User: The target is large ribosomal subunit protein bL33m from Neoptera, possibly one domain of it: MFLTNVLLKKAKSKMIMVLMESVVSGHQCMKIRERLADKLEFIRFDPYIQQDSLYKERKKIRSIKSS

The starting nanobody, numbered sequentially along its chain: QVQLVESGGGLVQAGGSLRLSCAASGRTSSIQVMGWFRQAPGKEREIVGAIRWSSGFTYYADSVRGRVTISRDYAQNTVYLQMNSLKPEDTAVYYCAASERPGEFPVGLPEFYDYWGQGTQVTVSS

In silico complex, binder last:
């Protein structure tokens, strides 16, 4: 028995690409998270200030296909 | 492996202060982030704050910002949570947590912390 491409396309993407922004410098980066997950906050190196900063999610950019 | 033991909890009146301690033992050189979470009855565990061990960068949740300070004692592998101006809504079990994950770290997500203490109760009376 063979699965068709239609059945494979039924698996809707659960991931989104979001824009993350440093609360200090406004430096931006992109992250992928599950669509229904809470908005991200993370600590990372901020190249504009050359030290760690908190990044917060600013907006959704696009949905990511399962691949 | 790493063990975490919290201490310093107790009963305090509103407006009071407490200092919580979390002593890490075992393979502590692998720790990259230490954090404090709390869980009030009937609520989900929530981040209070965290510290990146290498840089000393501190994060505080909005609900406690300005009232808490996280500090570390590198020689004793201990992290502290100083809580001031305590409110009844701060009543919860406070958990110490640690992560070995380097690099970019999603600070408020409990699933990214590898080790957890058993918790210490903080009760703030009105």
């Amino acid at each position: 028995m063979f699965l068709t491409n239609v059945l494979l396309k039924k698996a809707k993407s659960k991931m989104i690409m979001v824009l993350m922004e440093s609360v200090v410098s406004g430096h931006q980066c992109m992250k992928i998270r599950e669509r229904l997950a809470d908005k991200l906050e993370f600590i990372r190196f901020d190249p504009y200030i050359q030290q760690d900063s908190l990044y917060k999610e600013r907006k959704k950019i696009r949905s990511i296909k399962s691949s | 492996q790493v063990q975490l033991v919290e201490s310093g909890g107790g009963l305090v009146q509103a407006g009071g202060s407490l200092r919580l301690s979390c002593a890490a033992s075992g393979r502590t050189s692998s720790i990259q982030v230490m954090g404090w979470f709390r869980q009030a009855p009937g609520k989900e565990r929530e981040i209070v704050g965290a510290i990146r061990w290498s840089s000393g960068f501190t994060y505080y949740a909005d609900s406690v910002r300005g009232r808490v300070t996280i500090s570390r004692d590198y020689a004793q592998n201990t992290v502290y949570l100083q809580m001031n101006s305590l409110k009844p809504e701060d009543t919860a079990v406070y958990y110490c947590a640690a992560s070995e994950r380097p690099g970019e770290f999603p600070v408020g997500l409990p699933e990214f912390y590898d080790y957890w203490g058993q918790g210490t109760q903080v009760t703030v009376s009105s």

Advisor: Every structure and outcome here reflects a computed view of the interface, not a laboratory measurement.

User: For the first round, rate the binder swaps p.Phe57Met and p.Leu109Tyr together as positive, negative, or null for affinity.

Advisor: Negative, most likely, going by the prediction. In the starting design, binder Phe57 in CDR2 rests against target Ile43, Asp52, Ser53 and Leu54, while Leu109 in CDR3 only grazes target Leu40. The variant cannot be placed reliably, so its contacts are unknown. Losing the broad aromatic face may hurt, but neither swap is isolated. The starting design remains the reference.

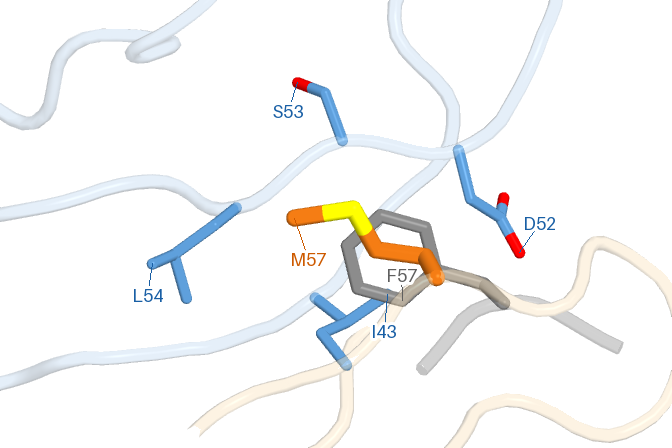
Binder p.Phe57Met, with the old side chain gray, the new one orange, and target Ile43, Asp52, Ser53 and Leu54 blue. Dashes in these pictures mark polar contacts in a single prediction; the description keeps to bonds found in a majority of the models.

User: Hypothetically, would p.Gly103Ala, p.Glu104Phe and p.Val107Phe make this binder worse at binding the target or better?

Advisor: Worse, as modelled, so the reference stays. In the binder's CDR3, Gly103 brushes target Ile43, Glu104 forms salt bridges with target Lys31 and Arg44, and Val107 lies against target Ile43 while pairing backbones with Glu41. No dependable pose emerges for the variant. Phenylalanine cannot form those salt bridges, though any of the three swaps could contribute.

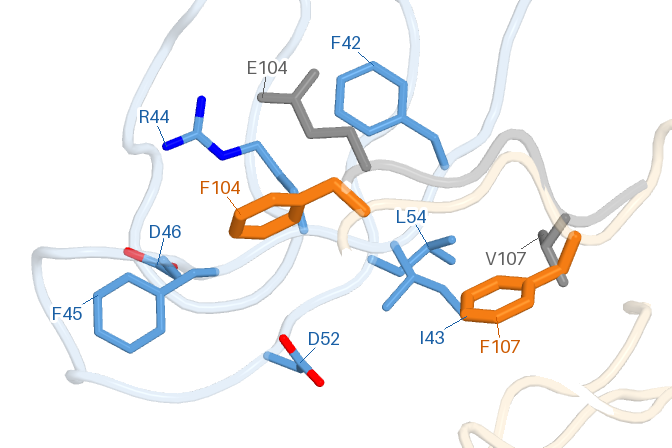
Binder p.Glu104Phe and p.Val107Phe laid onto the earlier pose, with target residues including Phe42, Ile43 and Arg44.

User: How's binding affected by p.Gly103Leu?

Advisor: Negatively, in the prediction, and the swap is dropped. Binder Gly103 has only a glancing contact with target Ile43, yet with leucine the binder's placement becomes uncertain. Glycine allows backbone angles that other residues disfavor, so CDR3 may need that freedom here.

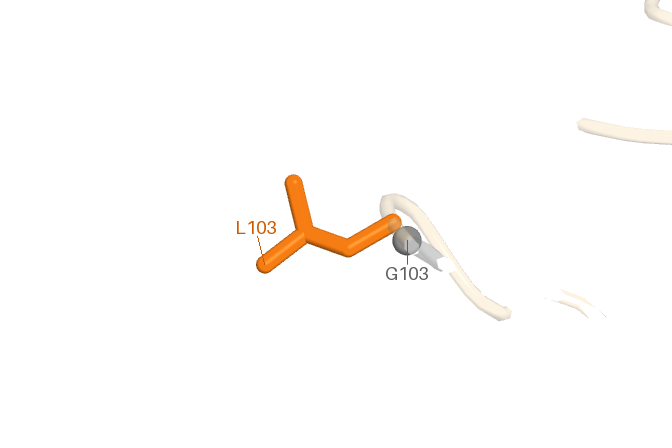
Binder p.Gly103Leu, with no target residue close enough to draw.

User: Is the p.Pro106Tyr variant a stronger binder than the reference?

Advisor: No, it is predicted to be weaker, so the reference stands. Binder Pro106 in CDR3 sits against target Phe42, whereas the tyrosine variant has no trustworthy pose. The loop as it stands may accommodate this swap poorly, but there are no new contacts to confirm that.

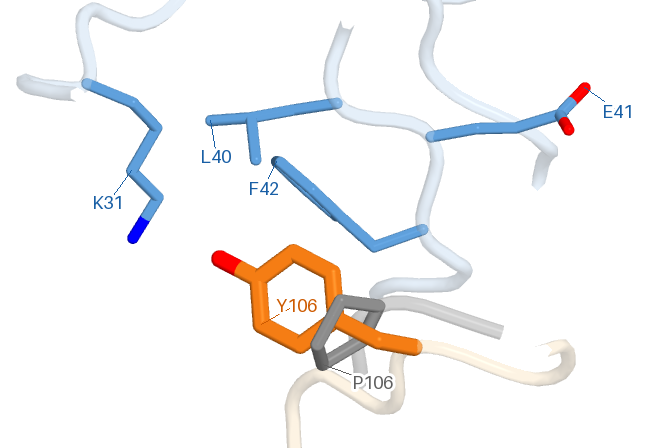
Binder p.Pro106Tyr with target Lys31, Leu40, Glu41 and Phe42.

User: Rate p.Gly103Met as positive, negative, or null for affinity.

Advisor: Most likely negative, as computed, and glycine stays. The light touch of binder Gly103 on target Ile43 again gives way to an unresolved pose. Flexible methionine fails as branched leucine does, which supports the idea that this position needs glycine's small size or backbone freedom.

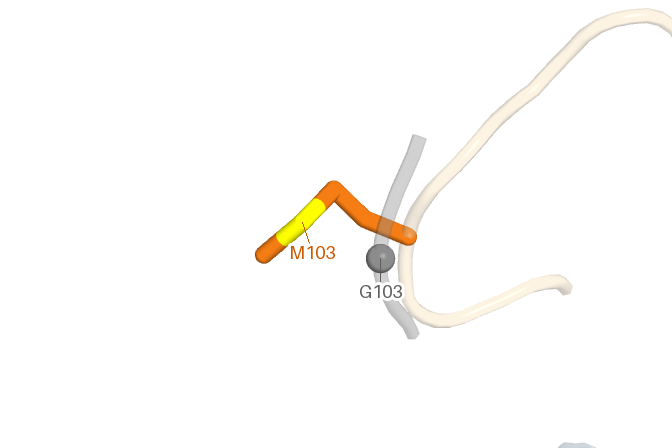
Binder p.Gly103Met, with no target residue near enough to show.

User: Hypothetically, would p.Glu104Asp make binding worse or better?

Advisor: Better, by the prediction, and this becomes the reference. Binder Asp104 keeps glutamate's salt bridges to target Lys31 and Arg44 and its packing against Arg44, and now also nestles against target Lys31 and Phe42. Aspartate carries the same charge on a chain one carbon shorter, which may let the loop fit more snugly against this basic patch.

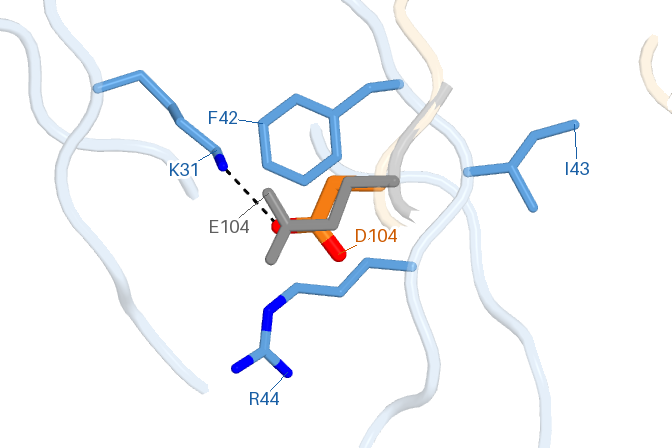
Binder p.Glu104Asp with target Lys31, Phe42, Ile43 and Arg44.

User: How's binding affected by p.Tyr59Trp, p.Gly103Ser and p.Pro106Thr together?

Advisor: Negatively, with a large predicted loss, so none is kept. In the reference, binder Tyr59 in CDR2 hydrogen-bonds to target Glu41 and leans on Leu54. Binder Gly103 skims target Ile43, and binder Pro106 skims target Glu41 and Phe42. The variant has no reliable placement. Replacing Gly103 is a suspect given the earlier rounds, but the effects cannot be separated.

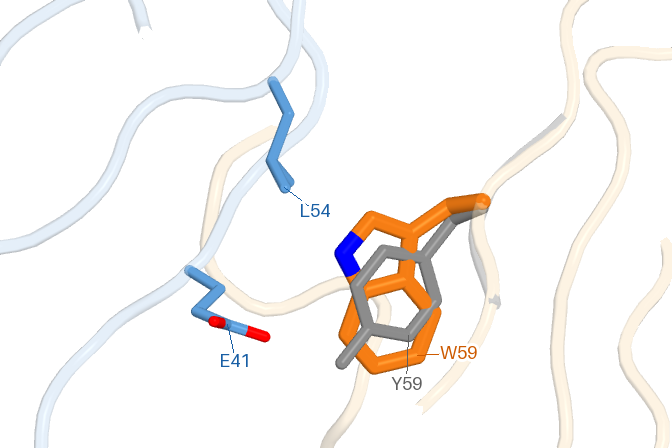
Binder p.Tyr59Trp laid onto the earlier pose, with target Glu41 and Leu54.

User: With Asp104 now in the binder, is the p.Pro106Tyr variant stronger than the reference?

Advisor: No, weaker again in the prediction, and the reference is unchanged. Binder Pro106 only brushes target Glu41 and Phe42, while Tyr106 settles against target Leu40 and Phe42. That looks like a reasonable home for an aromatic ring, so the contacts don't explain the loss.

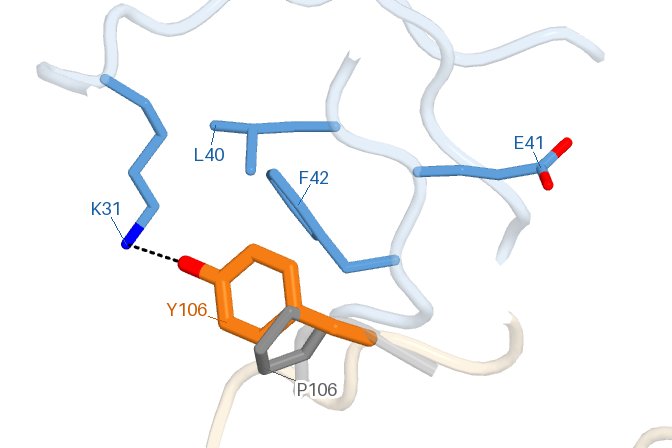
Binder p.Pro106Tyr beside target Lys31, Leu40, Glu41 and Phe42.

User: Rate the combination of p.Gln32Asn, p.Phe105Val and p.Pro106Tyr as positive, negative, or null for affinity.

Advisor: Positive, most likely, as modelled, and all three enter the reference. Binder position 32 in CDR1 has no consistent target contact before or after. In CDR3, Val105 keeps the backbone hydrogen bond that Phe105 makes with target Ile43. Binder Tyr106 replaces proline's faint contacts with packing against target Leu40 and Phe42, and this time also hydrogen-bonds to target Lys31.

Since tyrosine alone is unfavorable, its context appears to matter. A smaller neighbor at 105 may let it settle differently, though no single swap can take the credit.

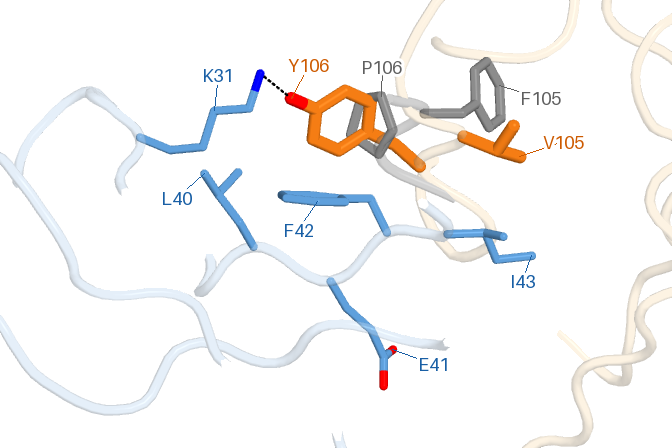
Binder p.Pro106Tyr and p.Phe105Val with target Lys31, Leu40, Glu41, Phe42 and Ile43.

User: Would p.Pro110Leu with p.Glu111Ser hypothetically make binding worse or better?

Advisor: Better, according to the prediction, and both are carried forward. Neither of these binder CDR3 positions holds a steady contact with the target before or after, so contacts don't account for the gain. Removing a rigid proline and a negative charge might change the loop's preferred shape.

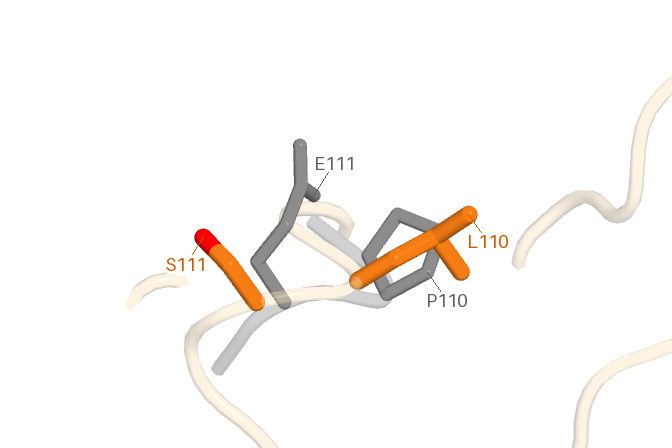
Binder p.Pro110Leu and p.Glu111Ser, with no target residue close enough to draw.

User: How's binding affected by p.Leu109Asp?

Advisor: It isn't, really: predicted binding is about the same, and the reference keeps leucine. Neither Leu109 nor Asp109 in the binder's CDR3 engages the target consistently, which may be why trading a hydrophobic side chain for a charged one matters so little.

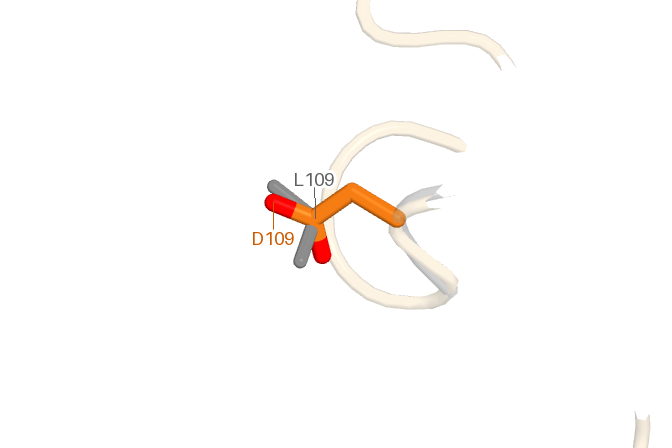
Binder p.Leu109Asp, with no target residue near enough to show.

User: Is the p.Tyr106Gln variant a stronger binder than the reference?

Advisor: No, it is expected to be weaker, so tyrosine stays. Binder Tyr106 hydrogen-bonds to target Lys31 and lies against Leu40 and Phe42. Glutamine loses that bond and merely grazes target Leu40, Glu41 and Phe42. In this version of the loop, tyrosine seems to suit the site by offering both a ring for the hydrophobic pair and a hydroxyl for the lysine.

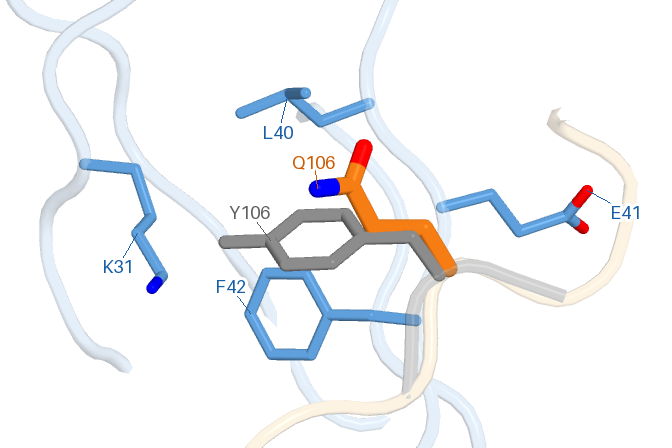
Binder p.Tyr106Gln with target Lys31, Leu40, Glu41 and Phe42.

User: Rate p.Tyr59Gln as positive, negative, or null for affinity.

Advisor: Probably negative, on the prediction, and the reference holds. Binder Tyr59 hydrogen-bonds to target Glu41 and presses against both Glu41 and Leu54, whereas Gln59 retains only the Leu54 contact. Binder Arg52 gains packing against target Asp52, apparently without making up the difference. The loss could reflect the missing ring, the missing hydrogen bond, or both.

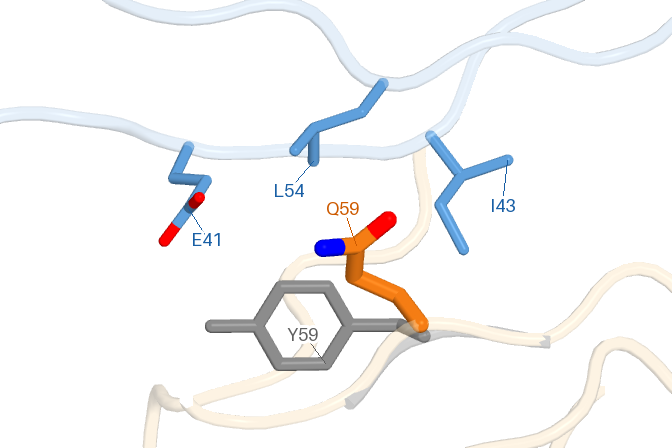
Binder p.Tyr59Gln with target Glu41, Ile43 and Leu54.

User: Hypothetically, would p.Val33Ala make this binder worse or better at binding?

Advisor: Better, as computed, and it joins the reference. Binder position 33 in CDR1 makes no lasting target contact as either residue. Elsewhere, binder Val107 regains the backbone hydrogen bond with target Glu41 seen in the starting design. The effect is probably indirect, perhaps because a smaller side chain gives CDR3 room to align with the target strand.

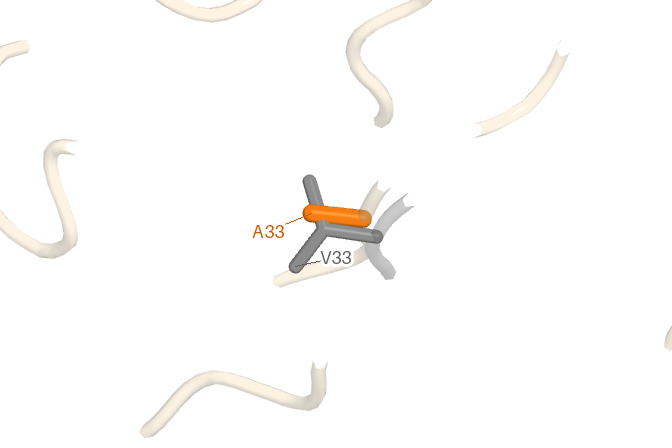
Binder p.Val33Ala, with no target residue close enough to draw.

User: How's binding affected by p.Arg52Phe, p.Phe57Tyr and p.Val105Ala together?

Advisor: Negatively, and by a wide margin in the prediction, so the reference stays. In the binder's CDR2, Arg52 forms a salt bridge with target Asp52, and Phe57 covers target Ile43, Asp52 and Ser53. Binder Val105 both packs against target Ile43 and bonds to its backbone. The variant's pose is too uncertain to read. Losing the charge pair is a plausible cause, but the added hydroxyl at 57 and smaller side chain at 105 may also count.

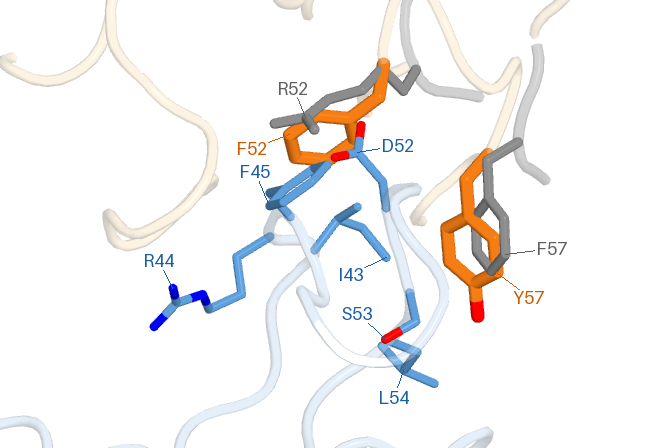
Binder p.Phe57Tyr and p.Arg52Phe with target residues including Ile43, Asp52, Ser53 and Leu54.

User: Is the variant with p.Ser55Tyr and p.Val107Glu a stronger binder than the reference?

Advisor: No, it is predicted to be far weaker, and neither swap is kept. Binder Ser55 in CDR2 hydrogen-bonds to target Asp52. Binder Val107 pairs backbones with target Glu41 and rests against Glu41 and Ile43. No credible arrangement emerges for the variant. Tyrosine may crowd serine's spot, and glutamate may be repelled by target Glu41, but this round cannot tell those apart.

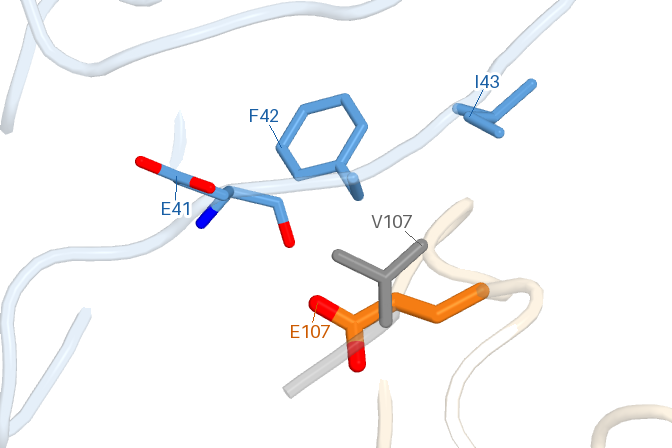
Binder p.Val107Glu with target Glu41, Phe42 and Ile43.

User: Rate p.Tyr59Phe as positive, negative, or null for affinity.

Advisor: Null, most likely, as modelled, so the reference keeps tyrosine. Binder Phe59 gives up the hydrogen bond to target Glu41 but preserves the packing against Glu41 and Leu54. Set beside the glutamine result, this suggests that the ring matters more than the hydroxyl.

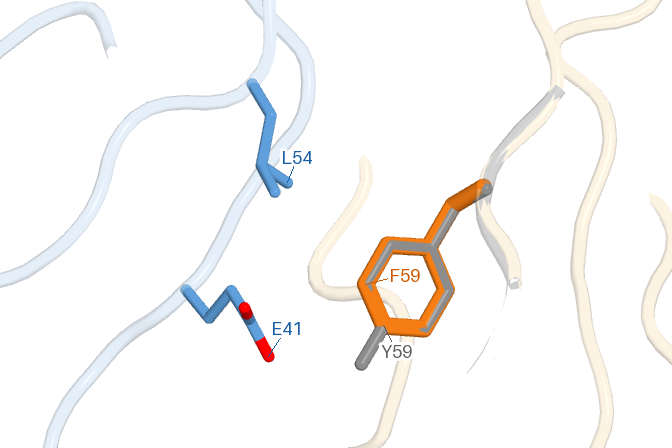
Binder p.Tyr59Phe with target Glu41 and Leu54.

User: Which design comes out best overall?

Advisor: The reference reached with p.Val33Ala, which also carries p.Gln32Asn, p.Glu104Asp, p.Phe105Val, p.Pro106Tyr, p.Pro110Leu and p.Glu111Ser. It is predicted to bind far better than the start, with a confidently modelled interface.

Its sequence: QVQLVESGGGLVQAGGSLRLSCAASGRTSSINAMGWFRQAPGKEREIVGAIRWSSGFTYYADSVRGRVTISRDYAQNTVYLQMNSLKPEDTAVYYCAASERPGDVYVGLLSFYDYWGQGTQVTVSS

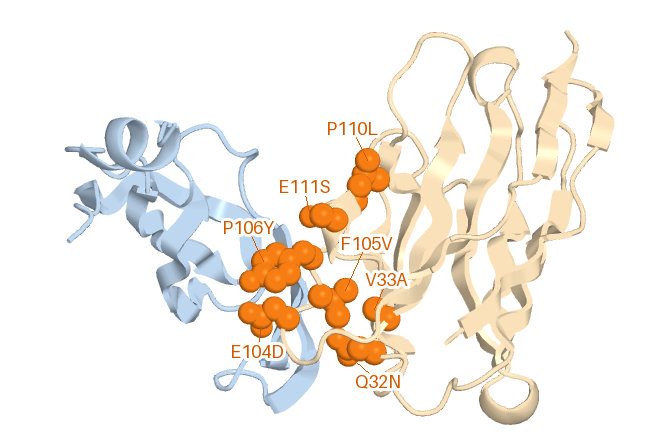
The whole final complex, with the target pale blue, the binder pale orange, and side chains that differ from the start as orange spheres.

User: What does this target want from a binder?

Advisor: The predictions favor a CDR3 that lies along the target strand containing Glu41 and Ile43, with binder Val105 and Val107 supplying backbone hydrogen bonds and compact hydrophobic packing. They favor an acid at binder 104, aspartate over glutamate, to meet target Lys31 and Arg44. Binder Tyr106 suits target Leu40, Phe42 and Lys31, but is favored over proline only when it arrives with Asn32 and Val105.

In CDR2, the favored design meets target Asp52 with a positive Arg52 and a small, polar Ser55. It also places binder Phe57 over target Ile43, Asp52 and Ser53, and a ring at binder 59, tyrosine or phenylalanine, against target Glu41 and Leu54. Away from direct contact, the predictions favor binder Ala33 and the Leu110 and Ser111 pair, while position 109 tolerates aspartate.

They argue against replacing binder Gly103 or putting glutamine at 59 or 106. More tentatively, because these swaps come only in combinations, they disfavor removing the charges at binder 52 and 104, replacing Phe57, enlarging Ser55, or adding bulk or negative charge at 107.